# Reshaping a Minibinder on the Helical Face of Cas2

Let us begin with the surface our binder covered: a mostly helical patch, rich in charged side chains, on the CRISPR-associated endonuclease Cas2 from a Candidatus Aenigmatarchaeota archaeon. The binder, 90 residues long, laid two helices against it. Every structure and binding outcome here came from a predictive model, and none was measured.

The target sequence: MYLIIFQLGSDSSAMKLKINRKLNKIGARMIQKSVWTHESAQKLIEIASFIRARGGKAMVLEANVVYE

The starting binder: QNFVADIFILFGAMMNFLLKKVKKGLSKKNKAKIEKVADKGEEEVKKKIRKVLKDKEKMSKKERRKAAKKIAKIFRKFAKELEKLAKKLR

Co-folded model of the target and the binder:
């Protein structure tokens, strides 16, 4: 299981909507604001590259659930 | 150490540099136009990158080098097209 964690600069409302739409389109699930989970690292990495290309910060992590 | 991840990390950095370059000197309206064209073109470039990487569970060092060269050519073509549009908008 993988996570994307991202941070956008100020005045980023339009970019936030774009990213949310991209994440929803691939079937990602929001865990917290700016933290989403997905089964495909590659799909998350492609979204991270989109964010970084436009001045945002993003990371993709491999996550193991320890407690639910 | 994932080759696919490395490719997209590099792609993001190259796109950041390209977008900053092509938007320089453009009006607010023309920056938005460039961004819209770039968003669509980026999706097409990523599609082509995925095809280059398709059906490869693991790549030899030589295969990775060949794939990287193909991807660089795809990006250079896209960059030239975007720079051409930016020139027209200036």
């Amino acid at each position: 299981m993988y996570l994307i964690i991202f941070q956008l600069g100020s005045d980023s409302s339009a970019m936030k909507l774009k990213i949310n739409r991209k994440l929803n389109k691939i079937g990602a699930r929001m865990i917290q604001k700016s933290v989403w989970t997905h089964e495909s690292a590659q799909k998350l990495i492609e979204i991270a590259s989109f964010i970084r290309a436009r001045g945002g910060k993003a990371m993709v992590l491999e996550a193991n659930v320890v407690y639910e | 150490q994932n080759f696919v991840a490395d490719i997209f990390i590099l792609f993001g950095a190259m796109m950041n540099f390209l977008l900053k370059k092509v938007k320089k000197g453009l009006s607010k309206k023309n920056k938005a136009k460039i961004e819209k064209v770039a968003d669509k073109g980026e999706e097409e470039v990523k599609k082509k990158i995925r095809k280059v990487l398709k059906d490869k569970e693991k790549m030899s060092k030589k295969e990775r080098r060949k794939a990287a060269k193909k991807i660089a050519k795809i990006f250079r073509k896209f960059a030239k097209e975007l720079e051409k549009l930016a020139k027209k908008l200036r």

From the binder's first helix, Val4 rested on target Gln42, Phe8 on target Glu46, and Leu19 on target Ala53 and Arg54, while Asn16 hydrogen-bonded to the backbone of target Arg52 and Ala53.

The second helix supplied the charges. Binder Asp39, Glu42 and Glu43 formed salt bridges with a basic cluster on the target, made up of Lys18, Lys22 and Arg54. Binder Lys46 and Arg50 both reached target Glu46.

Each mutant was made from, and compared with, the best design so far, which we will call the incumbent. Mutations always refer to the binder.

## 1. G12A and L19F

Two changes were made to the binder, G12A and L19F, and the predicted outcome was an improvement. Both lay in the first helix. Gly12 had only grazed target Ser49 and Ala53, whereas alanine settled against target Ser49 and Arg52. Phe19 kept leucine's partners, target Ala53 and Arg54, and binder Asn16 lost its hydrogen bond to target Arg52.

Alanine favors a helix more than glycine does, and its methyl group may have filled a small gap, though we cannot divide the credit. This mutant became the incumbent.

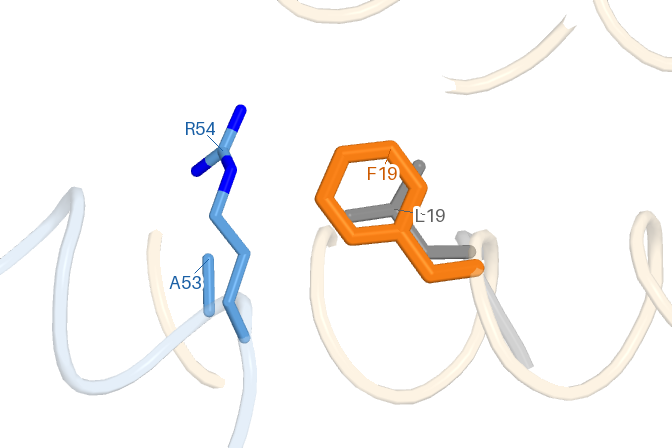
L19F beside target Ala53 and Arg54, with the old side chain in gray, the new one in orange and target residues in blue. Only one of the repeated predictions is pictured each time, with dashes for its possible hydrogen bonds; only those that persist from model to model count as bonds in the text.

## 2. M15F, E42L and E43K

From what the model said, M15F, E42L and E43K likely diminished binding severely. No reliable placement emerged, so we can reason only from the old contacts. Binder Met15 had leaned on target Ala53, while Glu42 and Glu43 had paired with target Arg54 and Lys22. Removing both acids, and putting a lysine where it could repel another, plausibly spoiled the charge match. The incumbent stayed.

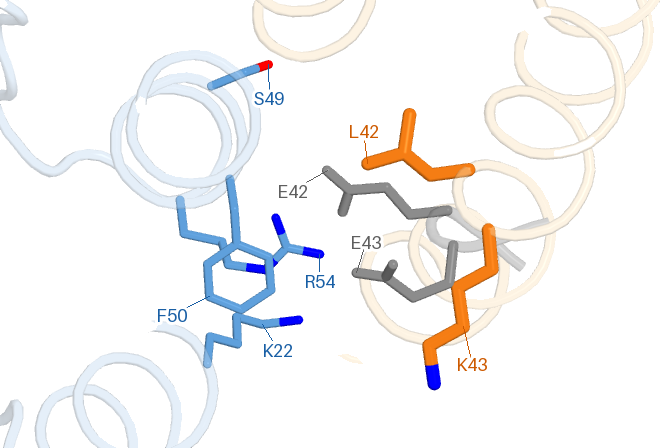
E42L and E43K, shown with target Lys22, Ser49, Phe50 and Arg54.

## 3. F19V, D39I and E42Y

For F19V, D39I and E42Y, the computed call was far worse, with the binder's position left uncertain. Binder Asp39 had bridged target Lys18 and Arg54 and touched target Phe50, and Glu42 had also engaged that arginine. Neither isoleucine nor tyrosine could supply the missing negative charge. That was a likely cost, although valine also offered target Ala53 and Arg54 less surface than Phe19 had. None of the three was kept.

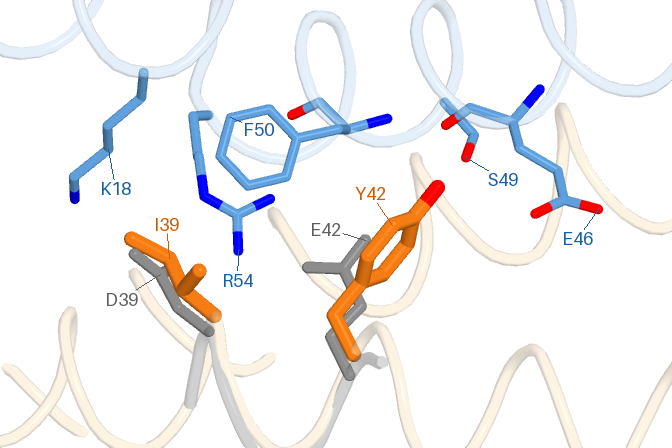
D39I and E42Y, overlaid on the incumbent's pose, near target Lys18, Phe50 and Arg54.

## 4. N16Q and F19Y

With N16Q and F19Y, the binder appeared in the model to hold the target much less tightly. These looked like gentle changes: glutamine added a methylene to asparagine, and tyrosine a hydroxyl to phenylalanine. Yet no dependable complex was predicted.

Binder Asn16 had hydrogen-bonded to the backbone of target Ala53, and Phe19 had covered Ala53 and Arg54. Perhaps the longer amide overshot its partner, or the hydroxyl fitted poorly. The incumbent remained.

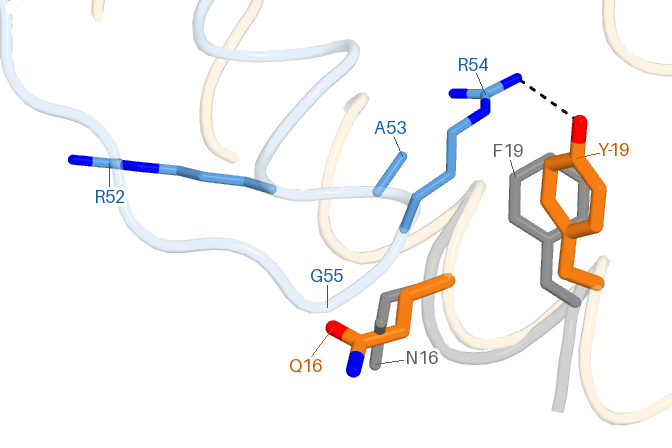
N16Q and F19Y alongside target Arg52, Ala53, Arg54 and Gly55.

## 5. I9D, N16H and K56S

What I9D, N16H and K56S did to predicted binding was strengthen it. In the first helix, Ile9 had scarcely reached target Arg52, but aspartate formed a salt bridge with it. His16 preserved both asparagine's packing on target Ala53 and its hydrogen bond to that residue's backbone. Position 56, in a loop, had no lasting target contact before or after, and binder Val4 picked up packing against target Gln42.

The new charge pair was the most visible explanation, though it was not isolated here. All three mutations passed into the new incumbent.

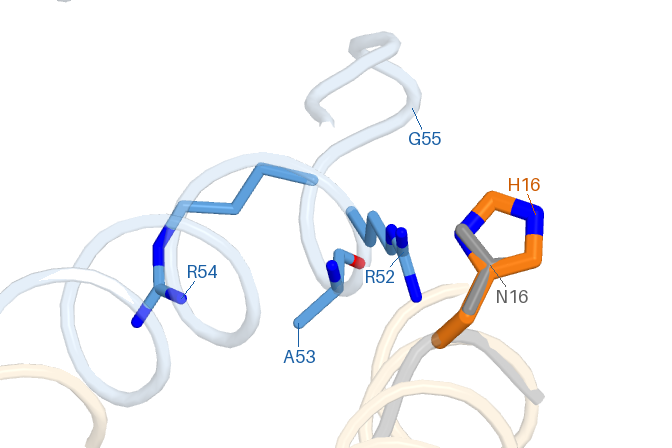
N16H next to the target stretch from Arg52 to Gly55.

## 6. F19M and R50E

Next came F19M and R50E, and predicted binding worsened. The flexible methionine failed to maintain the ring's contact with target Ala53 and Arg54. On the second helix, Glu50 still lay against target Glu46, but like charges now sat together where arginine had made a salt bridge. Binder Glu43 also switched partners, from target Lys22 to Lys25. Lost packing and repulsion could each have contributed, and the mutant was set aside.

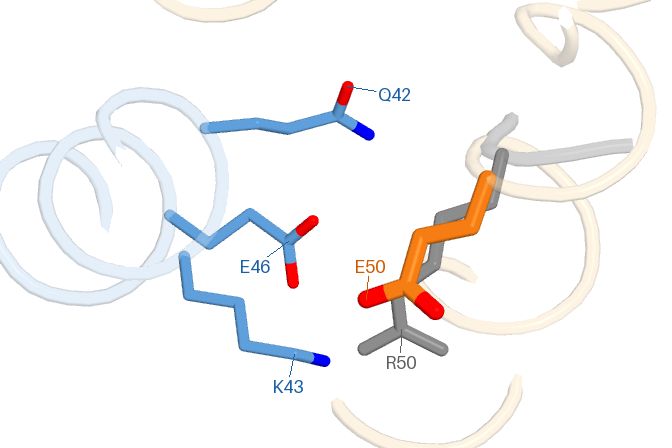
R50E with target Gln42, Lys43 and Glu46.

## 7. H16T and F19Y

The binder then received H16T and F19Y, and the modelled outcome was a steep decline. The shorter threonine only brushed target Arg52 and Ala53, giving up histidine's backbone hydrogen bond. Tyr19 packed against target Arg54 and even hydrogen-bonded to it, but no longer covered Ala53.

Notice that both positions loosened their hold on the same target alanine, which the new bond apparently could not offset. Tyrosine had now featured in two poor mutants, each time alongside a change at position 16, so its own share stayed unclear. We kept the incumbent.

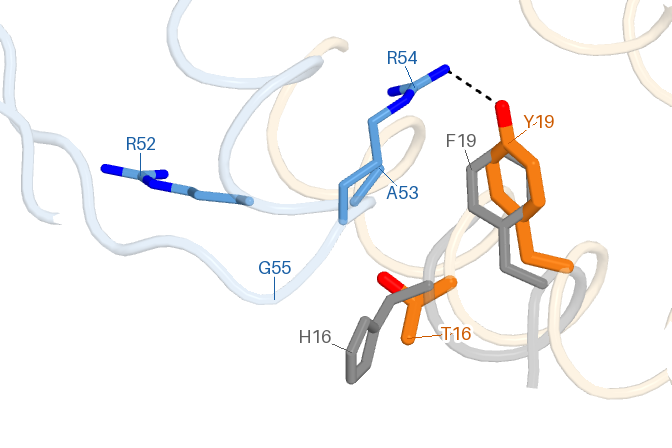
H16T and F19Y beside target Arg52, Ala53, Arg54 and Gly55.

## 8. D9P

According to the model, D9P likely weakened binding. The salt bridge to target Arg52 disappeared, leaving proline only a glancing contact, and new packing between binder Val4 and target Ile45 did not make up the difference. This single mutation supported the value of aspartate here, with one caution: proline also lacks the backbone NH that a helix uses, so strain may have added to the loss. Asp9 stayed.

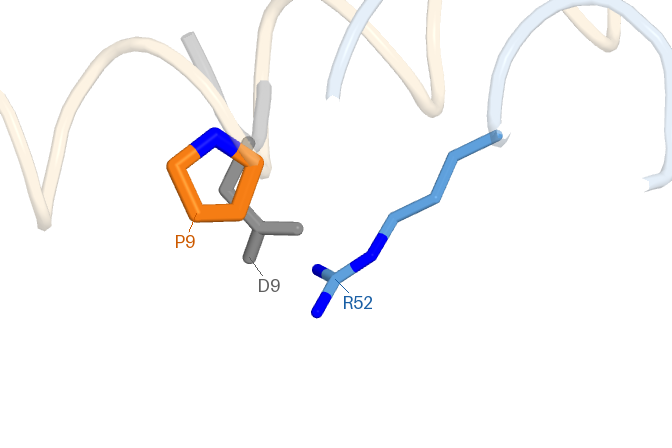
D9P opposite target Arg52.

## 9. F19I

For F19I, the predicted verdict was better. Phenylalanine had lain across target Ala53 and Arg54, while isoleucine packed against Arg54 alone, so the contacts did not explain the gain. A compact hydrophobic group may simply have sat more comfortably along the arginine's aliphatic stem. We could at least conclude that no aromatic ring was needed, and this mutant took over as the incumbent.

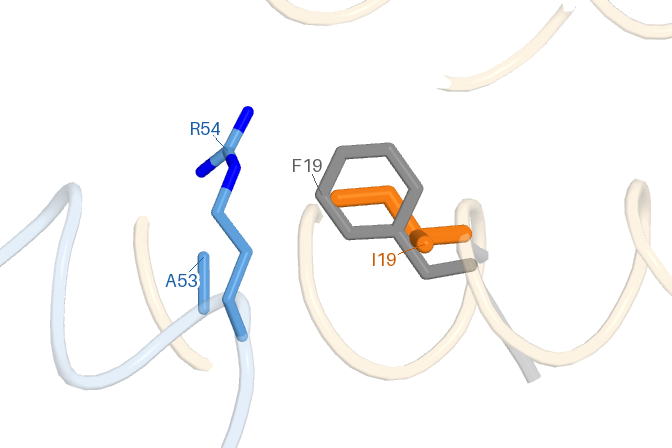
F19I against target Ala53 and Arg54.

## 10. I34M

With I34M, the binder was expected to hold the target about as tightly as before. Neither side chain at this second-helix position made sustained contact with Cas2. Exchanging one hydrophobic residue for another away from the interface presumably changed little that mattered, and the incumbent kept Ile34.

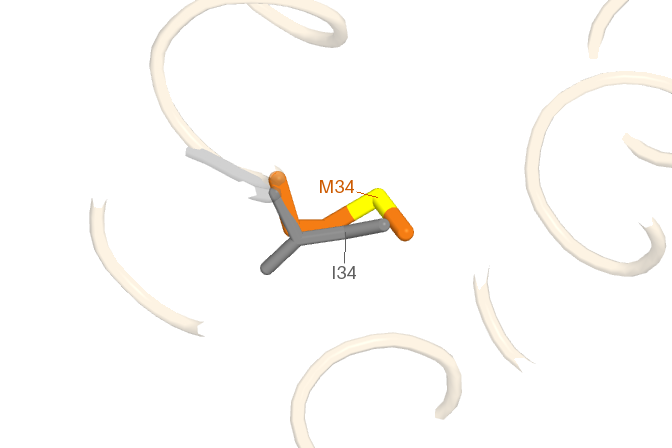
I34M, with no target residue near enough to be drawn.

## 11. D9N and A12H

The computed effect of D9N and A12H was to weaken binding drastically, and the model could not place the binder with confidence. Asparagine kept roughly the shape of Asp9 but lacked the charge that had paired with target Arg52. Histidine put a whole ring where the methyl of Ala12 had met target Ser49. Crowding seemed a reasonable suspect, together with the missing charge. Both mutations were dropped.

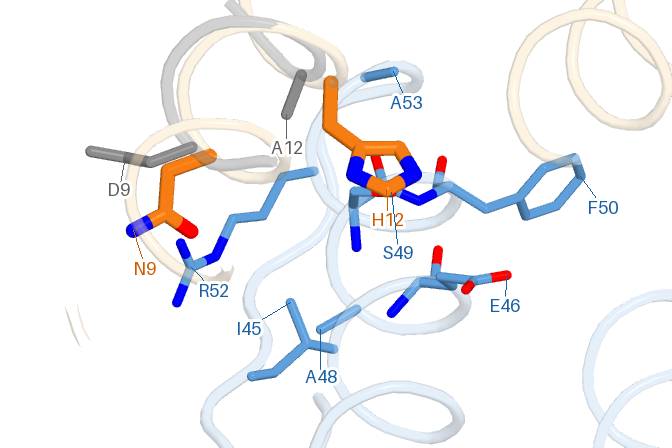
D9N and A12H, superimposed on the incumbent's pose, among target residues including Ser49, Arg52 and Ala53.

## 12. V4Q, M15V and K46R

That brought us to V4Q, M15V and K46R, with which predicted binding fell sharply and no trustworthy arrangement was found. Binder Val4 had rested on target Gln42, and Met15 had only skimmed target Ala53 and Arg54. Binder Lys46 had hydrogen-bonded to target Ser49 and the backbone of Glu46.

Arginine preserved the charge, but its broad tip may not have fitted there. The first helix also traded a hydrophobic contact residue for a polar one, and methionine for a poorer helix former. No single cause stood out, and the incumbent held.

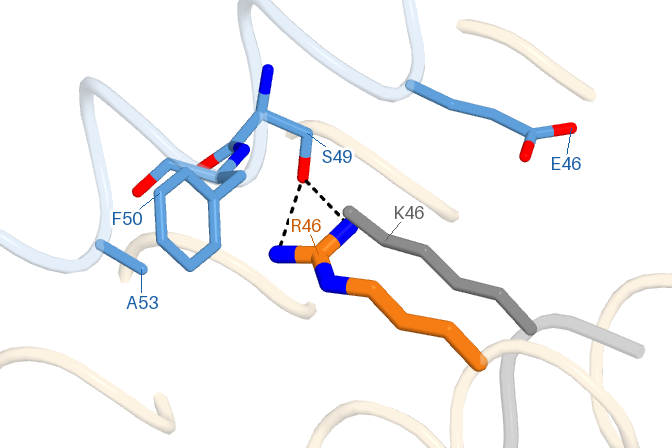
K46R with target Glu46, Ser49, Phe50 and Ala53.

## 13. F8K and R50K

Two lysines were introduced, F8K and R50K, and the predicted result was a large decline, without a credible bound structure. Binder Phe8 had spread across target Ile45, Glu46 and Ser49, a broad contact that a slender, charged chain would struggle to reproduce. Lys50 remained positive, but may not have matched arginine's reach toward target Glu46. Neither mutation was carried forward.

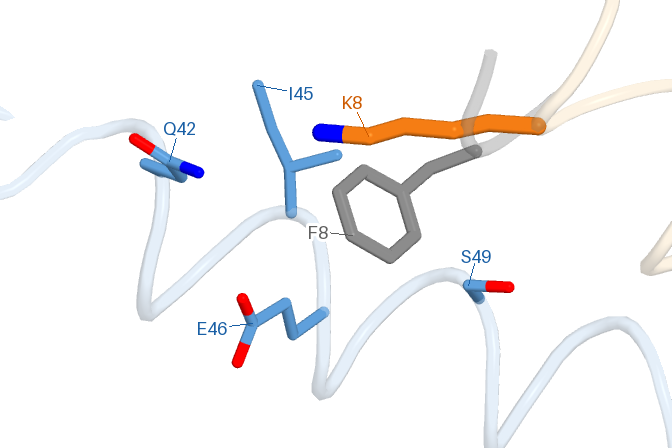
F8K facing target Gln42, Ile45, Glu46 and Ser49.

## 14. F8L and R50P

Going by the model, F8L and R50P likely reduced binding greatly. Leu8 still packed on target Ile45, and its backbone hydrogen-bonded to target Ser49, but the ring's wider coverage was gone. Pro50 lost both the salt bridge and the packing with target Glu46, and may have distorted the second helix. Binder Val4 also slipped off target Gln42. This end of the interface thus thinned on both helices at once, and the incumbent was retained.

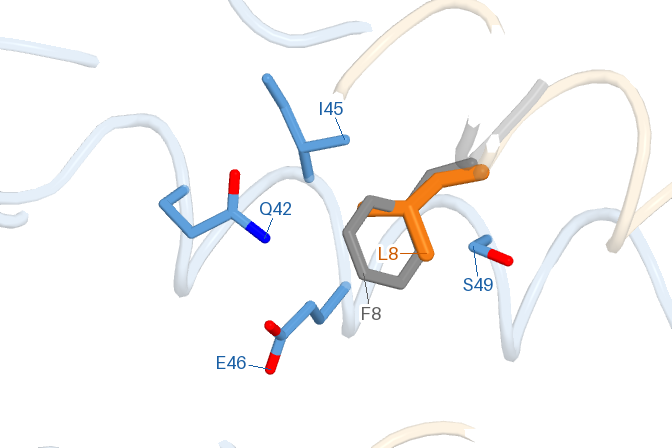
F8L near target Gln42, Ile45, Glu46 and Ser49.

## 15. I19G, D39E and R50I

On I19G, D39E and R50I, the model's call was much worse, and it settled on no convincing pose. Glycine removed the side chain that had lain on target Arg54, and isoleucine could not replace the salt bridge from binder Arg50 to target Glu46. Glu39 kept aspartate's charge but extended it, possibly upsetting the fit with target Lys18, Phe50 and Arg54. With three contact positions changed together, we could not judge glutamate separately. The incumbent stood.

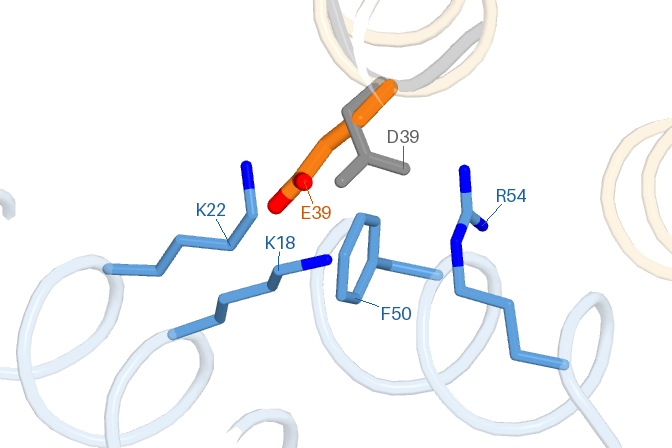
D39E, placed on the incumbent's pose, with target Lys18, Lys22, Phe50 and Arg54.

## 16. F11L, A38L and K46V

With F11L, A38L and K46V, the binder was predicted to grip the target more tightly. Position 11 stayed at the fringe of target Ser49, and position 38 at the fringe of target Arg54. Binder Val46 gave up lysine's hydrogen bonds and instead packed against target Glu46.

Other contacts shifted too. The backbone of binder Phe8 gained a hydrogen bond to target Ser49, binder Ile19 reached target Ala53, and binder Glu35 paired with target Lys18, while binder Asp39 left target Phe50. The helices may have reseated slightly, so no one mutation could claim the gain. This mutant became the incumbent.

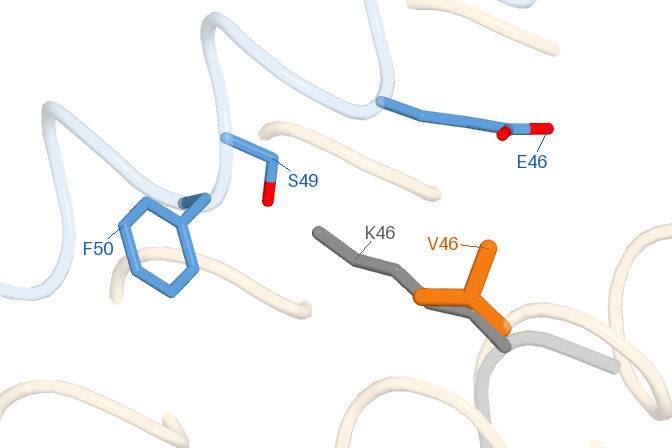
K46V beside target Glu46, Ser49 and Phe50.

## What this surface asked of a binder

That last mutant was the best overall, predicted to bind far better than the start and with a confidently modelled interface. It carried I9D, F11L, G12A, N16H, L19I, A38L, K46V and K56S.

Its sequence: QNFVADIFDLLAAMMHFLIKKVKKGLSKKNKAKIEKVLDKGEEEVVKKIRKVLKDSEKMSKKERRKAAKKIAKIFRKFAKELEKLAKKLR

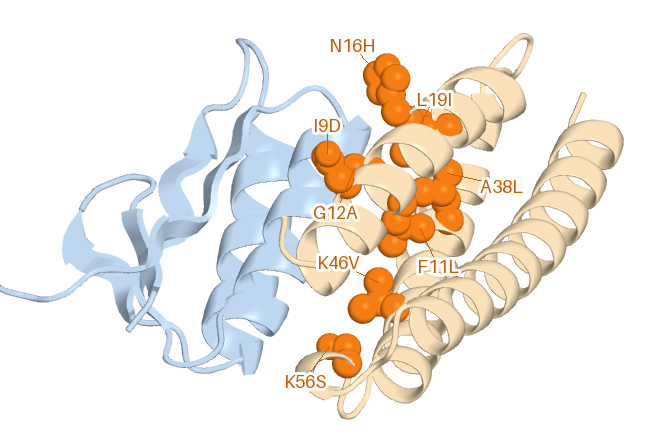
The final complex, with the target in pale blue, the binder in pale orange and side chains that differ from the start as orange spheres.

On the first helix, the predictions favored closely fitted side chains: Val4 on target Gln42, the broad ring of Phe8 across target Ile45, Glu46 and Ser49, and a small Ala12 against target Ser49. They favored an acid at position 9 for target Arg52, a hydrogen-bond donor such as His16 for the backbone of target Ala53, and a compact hydrophobic Ile19 over target Ala53 and Arg54.

On the second helix, they favored matching charges. Binder Glu35, Asp39, Glu42 and Glu43 faced the target's Lys18, Lys22 and Arg54, while binder Arg50 paired with target Glu46. Binder position 46 needed no charge, and valine served there.

Most mutations came in groups, so the warnings remained inferences. The predictions argued against stripping acids from the basic cluster, replacing binder Arg50, crowding position 12, losing the ring at position 8, putting proline into either contact helix, or giving up the hydrogen bond to the backbone of target Ala53.